# Designing a minibinder against VapC

The target was ribonuclease VapC from Actinomycetes: MTTPLTAFDADVLIYAATAGHPLGERVSALFSDTAPAKAPGSDTGAAAGPVGVGSVLLLPEVLTKPLRADADSAETAALISLLSRLELLPLTEPTARLALALGSRYGLRPADAAHLATAVAAGADRFLTNNRKDFPQQAITEISVVHPDQLP

The starting minibinder was: STRKAVVARDAKRVLELLQRAHRDSKKFPRFWRALADAVDRDVRAGEGEPHVILFRSFILLIIGIAEAVVEKEPSLRPYYEEIAGILERYL

Co-folded model of the target and the binder:
């Protein structure tokens, strides 16, 4: 398969969990199951691997507010579904050192630095974010920064 | 193969407990349904036999967010404790 390996920032997942959000619909398309089912009535043709990667820090960043506000909301359920489709990578010591380096170089807040470092350390083909201010697409050279409106 | 059988049994038990929590929950039925659906997807993706969730972070997701929710609906704590007890073997 030629699908690029995508690393996700928190904001694009929140968009994907928001019903009717135009950028969220583009992000949600990455989570669509397009693999052919071998038996149309059986579900045995389910996709085998994760949709992409992200930092384990996505868990508290994405879920703390929804769980506090209403753990039974449609938004919380959608976020659980999206996160369950990602391989969430630990913030290891090497990744934390990379986050320090990237954060220093680009002026990133700690969570943003961790997300970018995770994407780079995982060897992702692209880092999907809508945070244009903190992740300037033309300045960052370690990975292709992509915005949701640039998705097909 | 014995390890695969134990994993499959554990995954099915976790799914059953999540489905029971979903049926019994008065405050958070959609929450428990979302967890059950995610585990069910992983179980069905197995190669002929169910497998436990593919990666460690999803196990941590289940344990962490379910703990927060069960504090708000303590009658479901026995389900959470058995789920967590099973899943901790894979951390």
């Amino acid at each position: 398969m030629t699908t690029p390996l995508t690393a996700f920032d928190a904001d694009v997942l929140i968009y994907a969990a928001t019903a009717g959000h135009p950028l969220g619909e583009r992000v949600s398309a990455l989570f669509s199951d397009t693999a052919p089912a071998k038996a149309p009535g059986s579900d045995t043709g389910a996709a085998a691997g994760p949709v992409g990667v992200g930092s384990v820090l996505l868990l508290p960043e994405v879920l703390t507010k929804p769980l506090r506000a209403d753990a039974d909301s449609a938004e919380t359920a959608a976020l659980i579904s999206l996160l369950s489709r990602l391989e969430l990578l630990p913030l290891t010591e090497p990744t934390a050192r990379l986050a320090l380096a990237l954060g220093s170089r680009y002026g990133l807040r700690p969570a943003d630095a961790a997300h970018l470092a995770t994407a780079v350390a995982a060897g992702a083909d692209r880092f999907l974010t809508n945070n244009r201010k903190d992740f300037p697409q033309q300045a960052i050279t370690e990975i292709s920064v992509v915005h949701p409106d640039q998705l097909p | 193969s014995t390890r695969k059988a134990v994993v499959a049994r554990d995954a099915k038990r976790v799914l059953e407990l999540l489905q029971r929590a979903h049926r019994d929950s008065k405050k958070f039925p959609r929450f428990w349904r979302a967890l059950a659906d995610a585990v069910d997807r992983d179980v069905r993706a197995g190669e002929g036999e169910p497998h436990v969730i593919l990666f460690r972070s999803f196990i941590l997701l289940i344990i962490g967010i379910a703990e927060a929710v069960v504090e708000k609906e303590p009658s479901l704590r026995p389900y959470y404790e058995e789920i967590a007890g099973i899943l901790e073997r894979y951390l």

All structures and binding outcomes here are computed predictions, with no experimental affinity measurements behind them.

## The binder's second and third helices

Step 1 introduced R30K+A34L+L61I into the binder, and the predicted effect was strongly negative. Binder R30 had rested against target D72, S73, A74 and A77, whereas lysine reached only D72. Binder L34 retained alanine's partners, and I61 added target L83 and S84 to its contact with L59, but the binder shifted and its F58 left target S84. The changed side-chain shapes may have disturbed a close fit. The starting design remained the template.

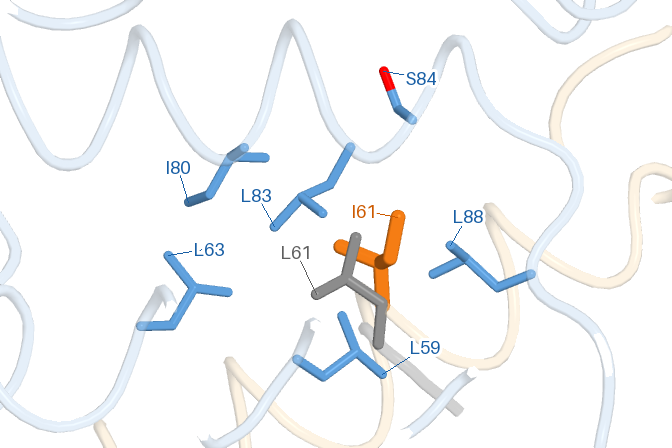
L61I near target L59, L83 and S84, with the old side chain gray, the new one orange and target residues blue. In every panel, a dashed line is a polar contact in that particular model; the text follows the consensus of the predictions, so the two can differ.

Step 2, E16R+F28H, was predicted to be neutral and was not retained. Binder position 16 made no stable contact with either charge. Histidine at 28 kept phenylalanine's contact with target D72 but lost A71, suggesting that this contact mattered little.

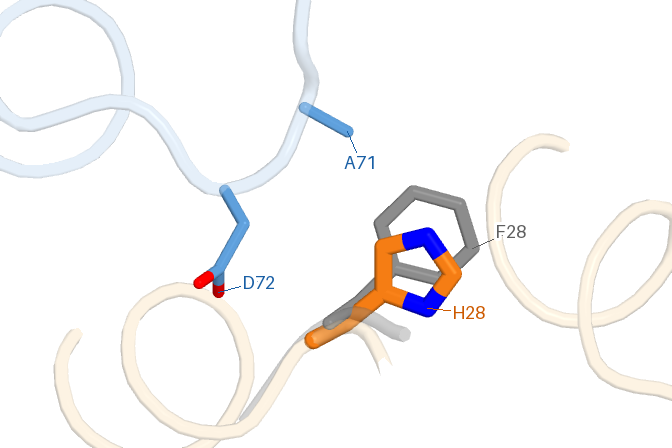
F28H beside target A71 and D72.

In step 3, D42Y+A68Y had a positive predicted effect and became the template. Neither original residue had held the target steadily. Binder Y42 now hydrogen-bonded to the backbone of target S84, while Y68 lay against target L67. Tyrosine offers both a hydroxyl for hydrogen bonding and a ring for covering nonpolar surface, so either substitution could have helped.

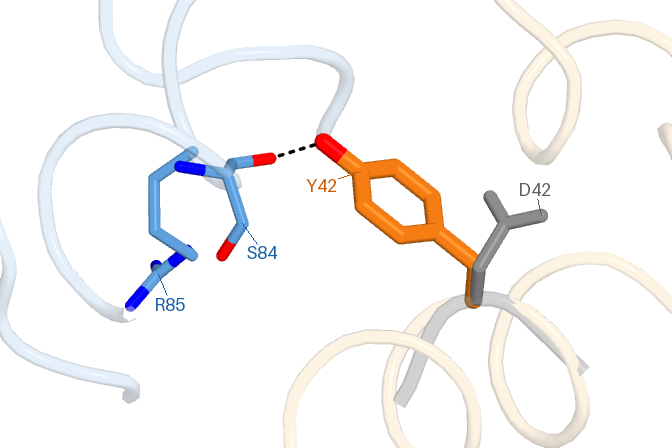
D42Y beside target S84 and R85.

Step 4 combined F28H+R41F+H51E, with a positive predicted effect, and all three entered the template. Binder R41 had hydrogen-bonded to target S84 but placed its positive charge near target R85. Phenylalanine gave up the bond and the like-charge pairing while still lying against R85. Binder H28 again touched only target D72, and position 51 had no lasting contact before or after. Relief of repulsion was one possibility, but no substitution was tested alone.

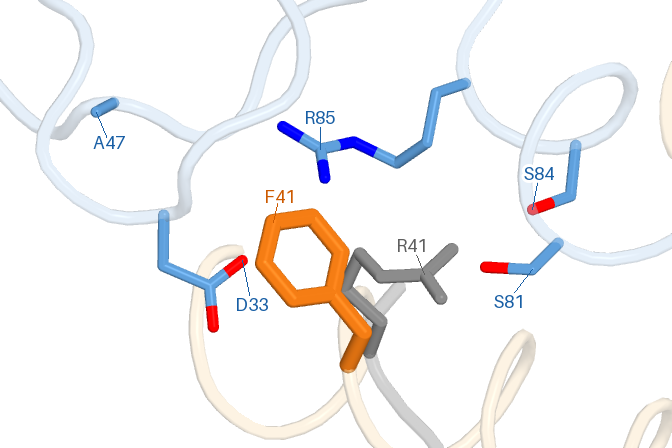
R41F near target S84 and R85.

For step 5, F31R+A34G, the predicted effect was strongly negative, and the template stood. Binder F31 and A34 had both covered target I80, with A34 also touching A77. The variant could not be placed reliably, so its contacts were unknown. A charge beside this nonpolar patch, or a helix loosened by glycine, might have been responsible.

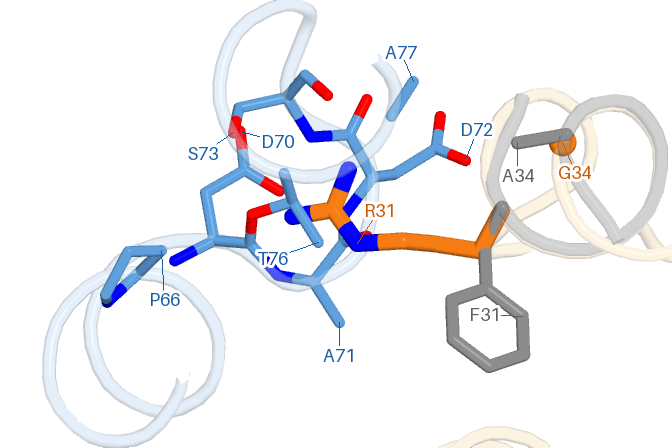
F31R+A34G laid onto the earlier design's pose, near target D72, T76 and A77.

## The surface around target S84 and R85

Step 6, P29K+F41N+A45Y, gave a negative predicted effect and was discarded. Binder K29 gained a backbone hydrogen bond to target D72, but N41 lost target R85, and Y45 exchanged alanine's contact with target A48 for glancing ones. The binder moved, and its Y42 no longer bonded to target S84, which may have outweighed the gain.

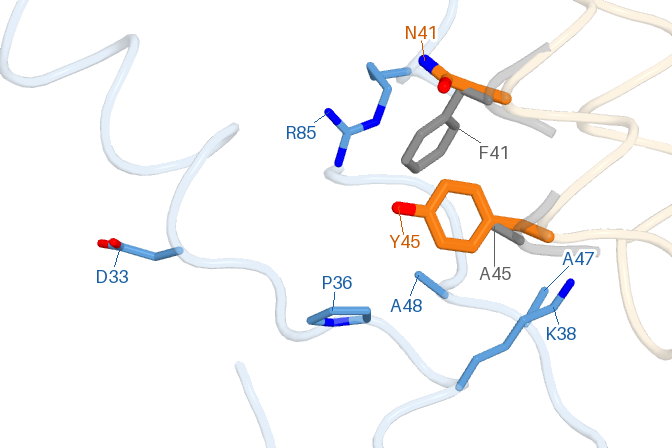
A45Y and F41N near target K38, A47, A48 and R85.

The predicted effect of F41E+Y68E in step 7 was negative, leaving the template unchanged. Binder E41 formed a salt bridge with target R85, but E68 lost the ring's contact with target L67. An exposed salt bridge competes with water and may not have compensated for uncovering a leucine.

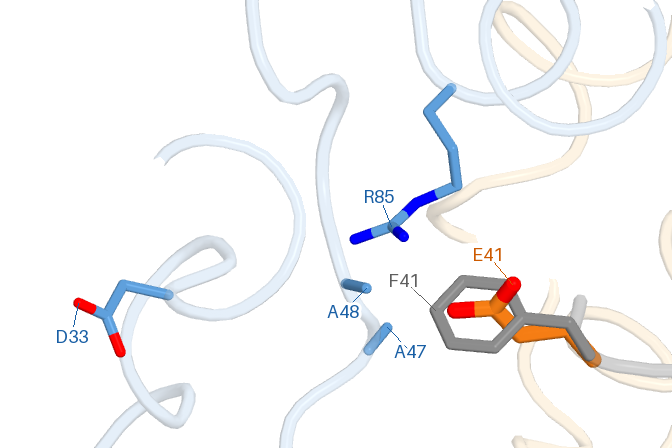
F41E near target A48 and R85.

Step 8 tried R30Y+F41K, whose strongly negative predicted effect kept it out of the template. Like lysine earlier, tyrosine at binder position 30 held target D72 but lost A74 and A77. Binder K41 left target R85, the binding position shifted, and binder Y42 lost its bond to target S84. Arginine's long, flat-tipped side chain may have suited position 30 particularly well.

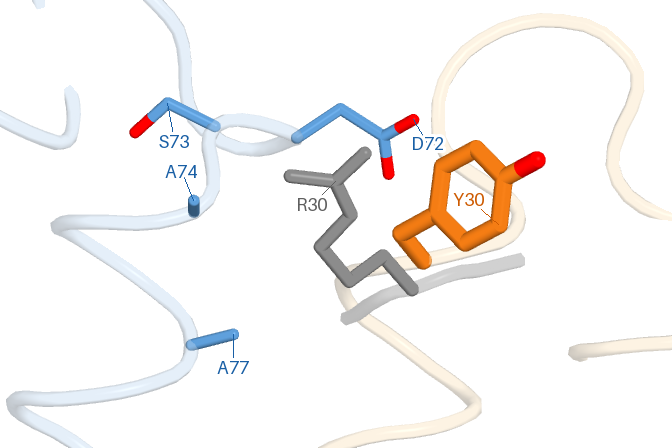
R30Y beside target D72, S73, A74 and A77.

With A38I+Y42F+Y68H in step 9, the predicted effect was strongly negative, and nothing was kept. Binder I38 reached target I80, S81 and S84, where alanine had only grazed S84, but binder A34 came away from target I80. Without a hydroxyl, binder F42 lost the bond to target S84, and H68 lost target L67. Added packing at 38 apparently did not replace what the tyrosines had supplied.

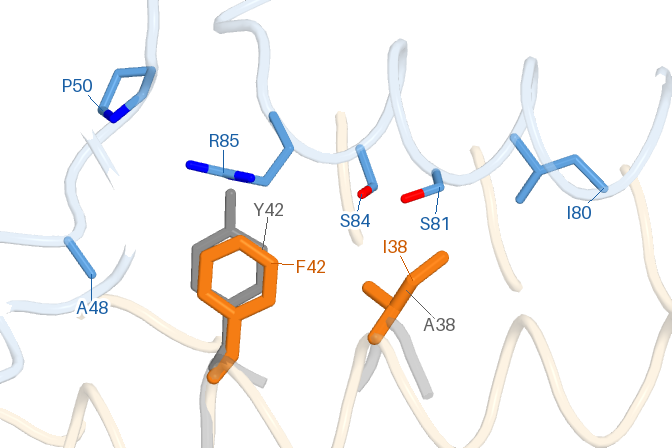
Y42F and A38I near target I80, S81, S84 and R85.

Step 10, A34L+F41R+A45L, was rejected with a strongly negative predicted effect. Binder R41 brought a like charge back beside target R85. The leucines kept the alanines' partners: target A77 and I80 for position 34, and A48 for 45. Contacts alone explained little, although A34L had also appeared in step 1, hinting that this position had little spare room.

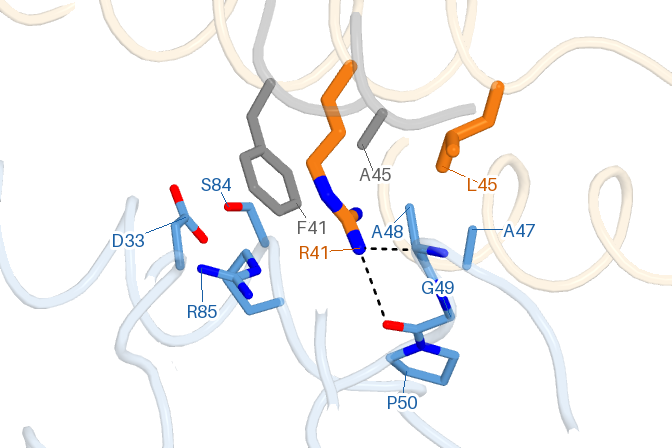
F41R and A45L near target A48, S84 and R85.

In step 11, F41A+F55R was neutral in the predictions, so the template stayed. Binder A41 lost target R85. Binder R55, replacing a phenylalanine that had only brushed the target, lay against target P50 and E87 and hydrogen-bonded to the backbone of S84. Either gain and loss cancelled, or neither mattered much.

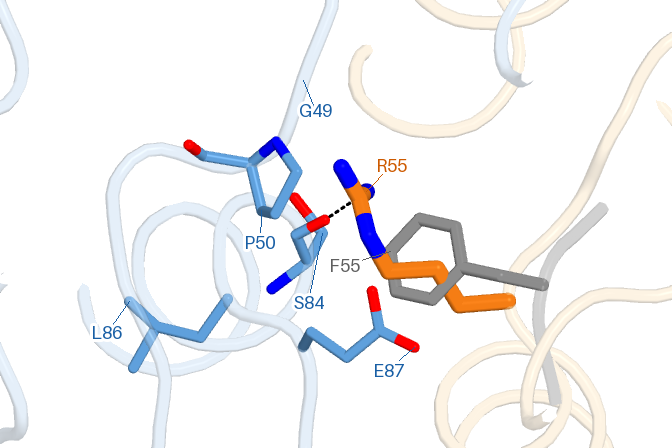
F55R near target P50, S84 and E87.

## The nonpolar patch and the margins of the interface

Step 12 made H28S+A34Y+I65Y, for a strongly negative predicted effect, and was dropped. Binder S28 only skimmed target D72. Both tyrosines lost target I80: Y34 kept only target A77, while Y65 lay against target L59 and L67. Binder L61 also left target L83. The rings were plausibly too bulky to fit around target I80.

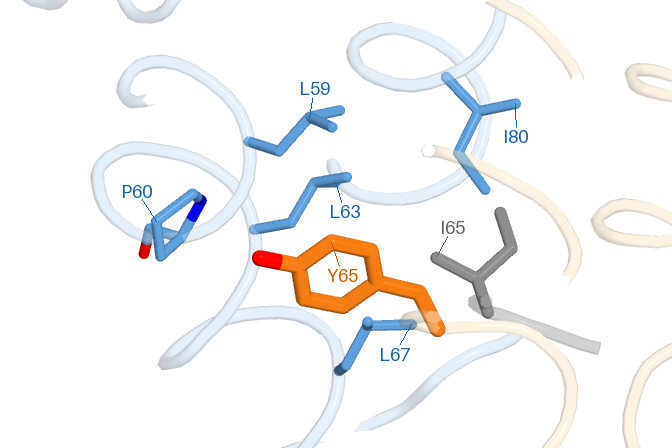
I65Y among target L59, L63, L67 and I80.

Y42D+E49M, in step 13, produced a negative predicted effect and was not adopted. The short aspartate at binder position 42 lost the hydrogen bond to target S84, and binder L61 lost target L83. Since binder position 49 had no stable contact in either form, losing the tyrosine was the likelier cause.

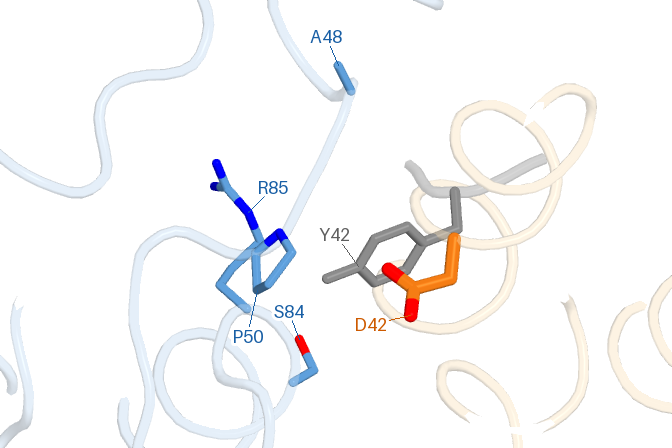
Y42D near target A48, S84 and R85.

Step 14 brought V7P+E47A, and its positive predicted effect made it the new template. Neither binder position held the target before or after. Elsewhere, binder T2 and R3 gained contact with target E87, T2 through a hydrogen bond. The substitutions may have repositioned the binder's N-terminal segment, but the contacts did not show how.

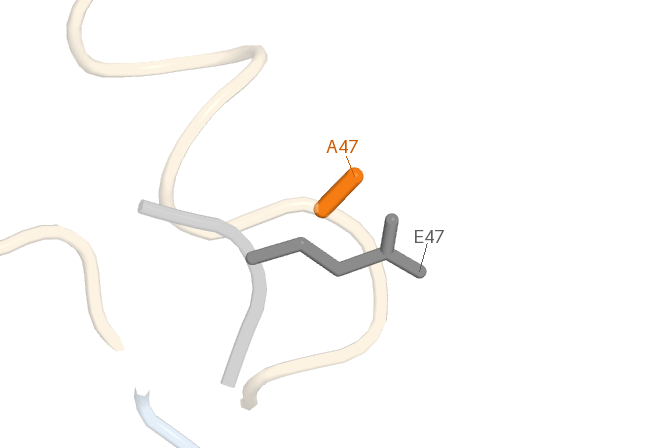
E47A, with no target residue close enough to be drawn.

For P29N+F31L+A45L in step 15, the predicted effect was neutral, and the template was retained. Binder N29 gained a backbone hydrogen bond to target D72, while binder H28 lost touch with that residue. Binder L31 preserved phenylalanine's contacts with target D72 and I80 and added A71, suggesting that a nonpolar side chain sufficed without a ring. Binder L45 only grazed target A48.

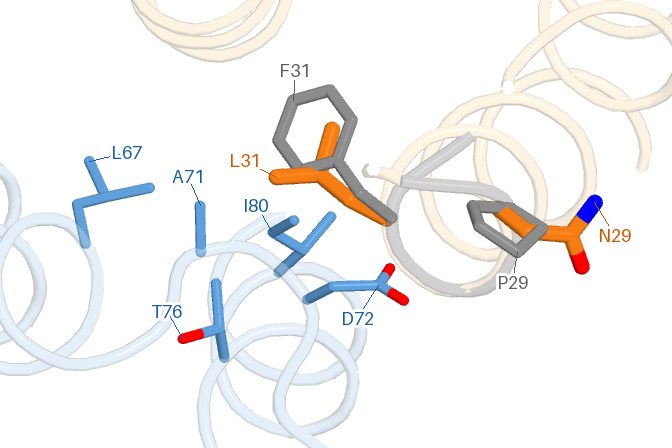
F31L and P29N near target A71, D72 and I80.

Step 16, F41R+E49R, left predicted binding about the same and was not carried forward. Binder R41 lay against target R85 despite their like charges but lost A48. Binder R49 made new contacts with target G45 and A46, including a hydrogen bond to the G45 backbone. These may have offset a penalty, or repulsion at 41 may simply have been modest.

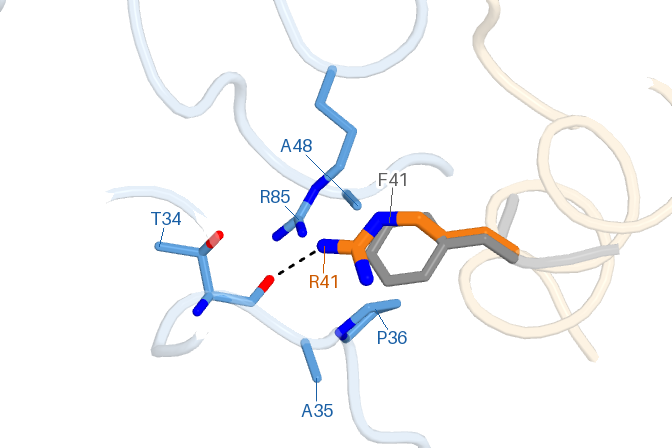
F41R near target A48 and R85.

## The interface as a whole

The best design was the template from step 14, carrying V7P+F28H+R41F+D42Y+E47A+H51E+A68Y. It was predicted to bind far better than the start, with a confidently modelled interface.

Its sequence was: STRKAVPARDAKRVLELLQRAHRDSKKHPRFWRALADAVDFYVRAGAGEPEVILFRSFILLIIGIAEYVVEKEPSLRPYYEEIAGILERYL

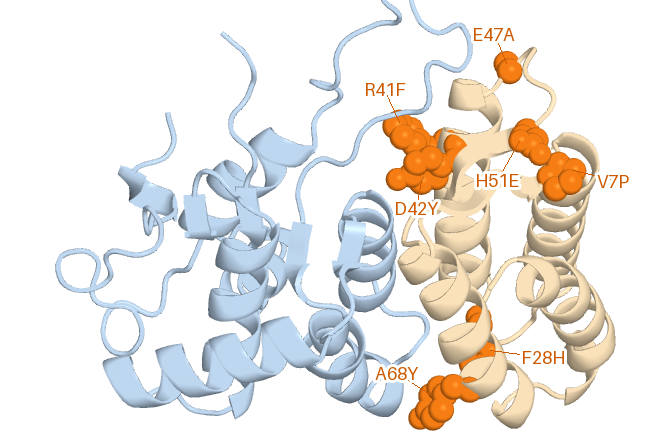
The final complex, with the target pale blue, the binder pale orange and side chains that differ from the start as orange spheres.

Because substitutions came in groups, the preferences at single positions were inferences. The predictions favored close nonpolar packing over target L59, L67, A77, I80 and L83. This meant phenylalanine or leucine at binder position 31, a small alanine at 34, and aliphatic L61 and I65, with the ring of Y68 covering target L67. Every variant that replaced binder A34 fared much worse.

Around that patch, the predictions favored binder R30 lying along target D72 to A77 and binder Y42 hydrogen-bonding to the backbone of target S84. Binder S57 bonded to the backbone of target L88, and T2 and R3 engaged target E87, although these three positions were never varied. Binder position 41 was more permissive: phenylalanine was kept, but alanine and arginine each appeared in a neutral variant.

The predictions argued against bulky residues at binder positions 34 and 65, a charge at 31, and replacing R30 or either tyrosine at 42 and 68. An added salt bridge or hydrogen bond did not improve predicted binding when it came at the expense of these contacts.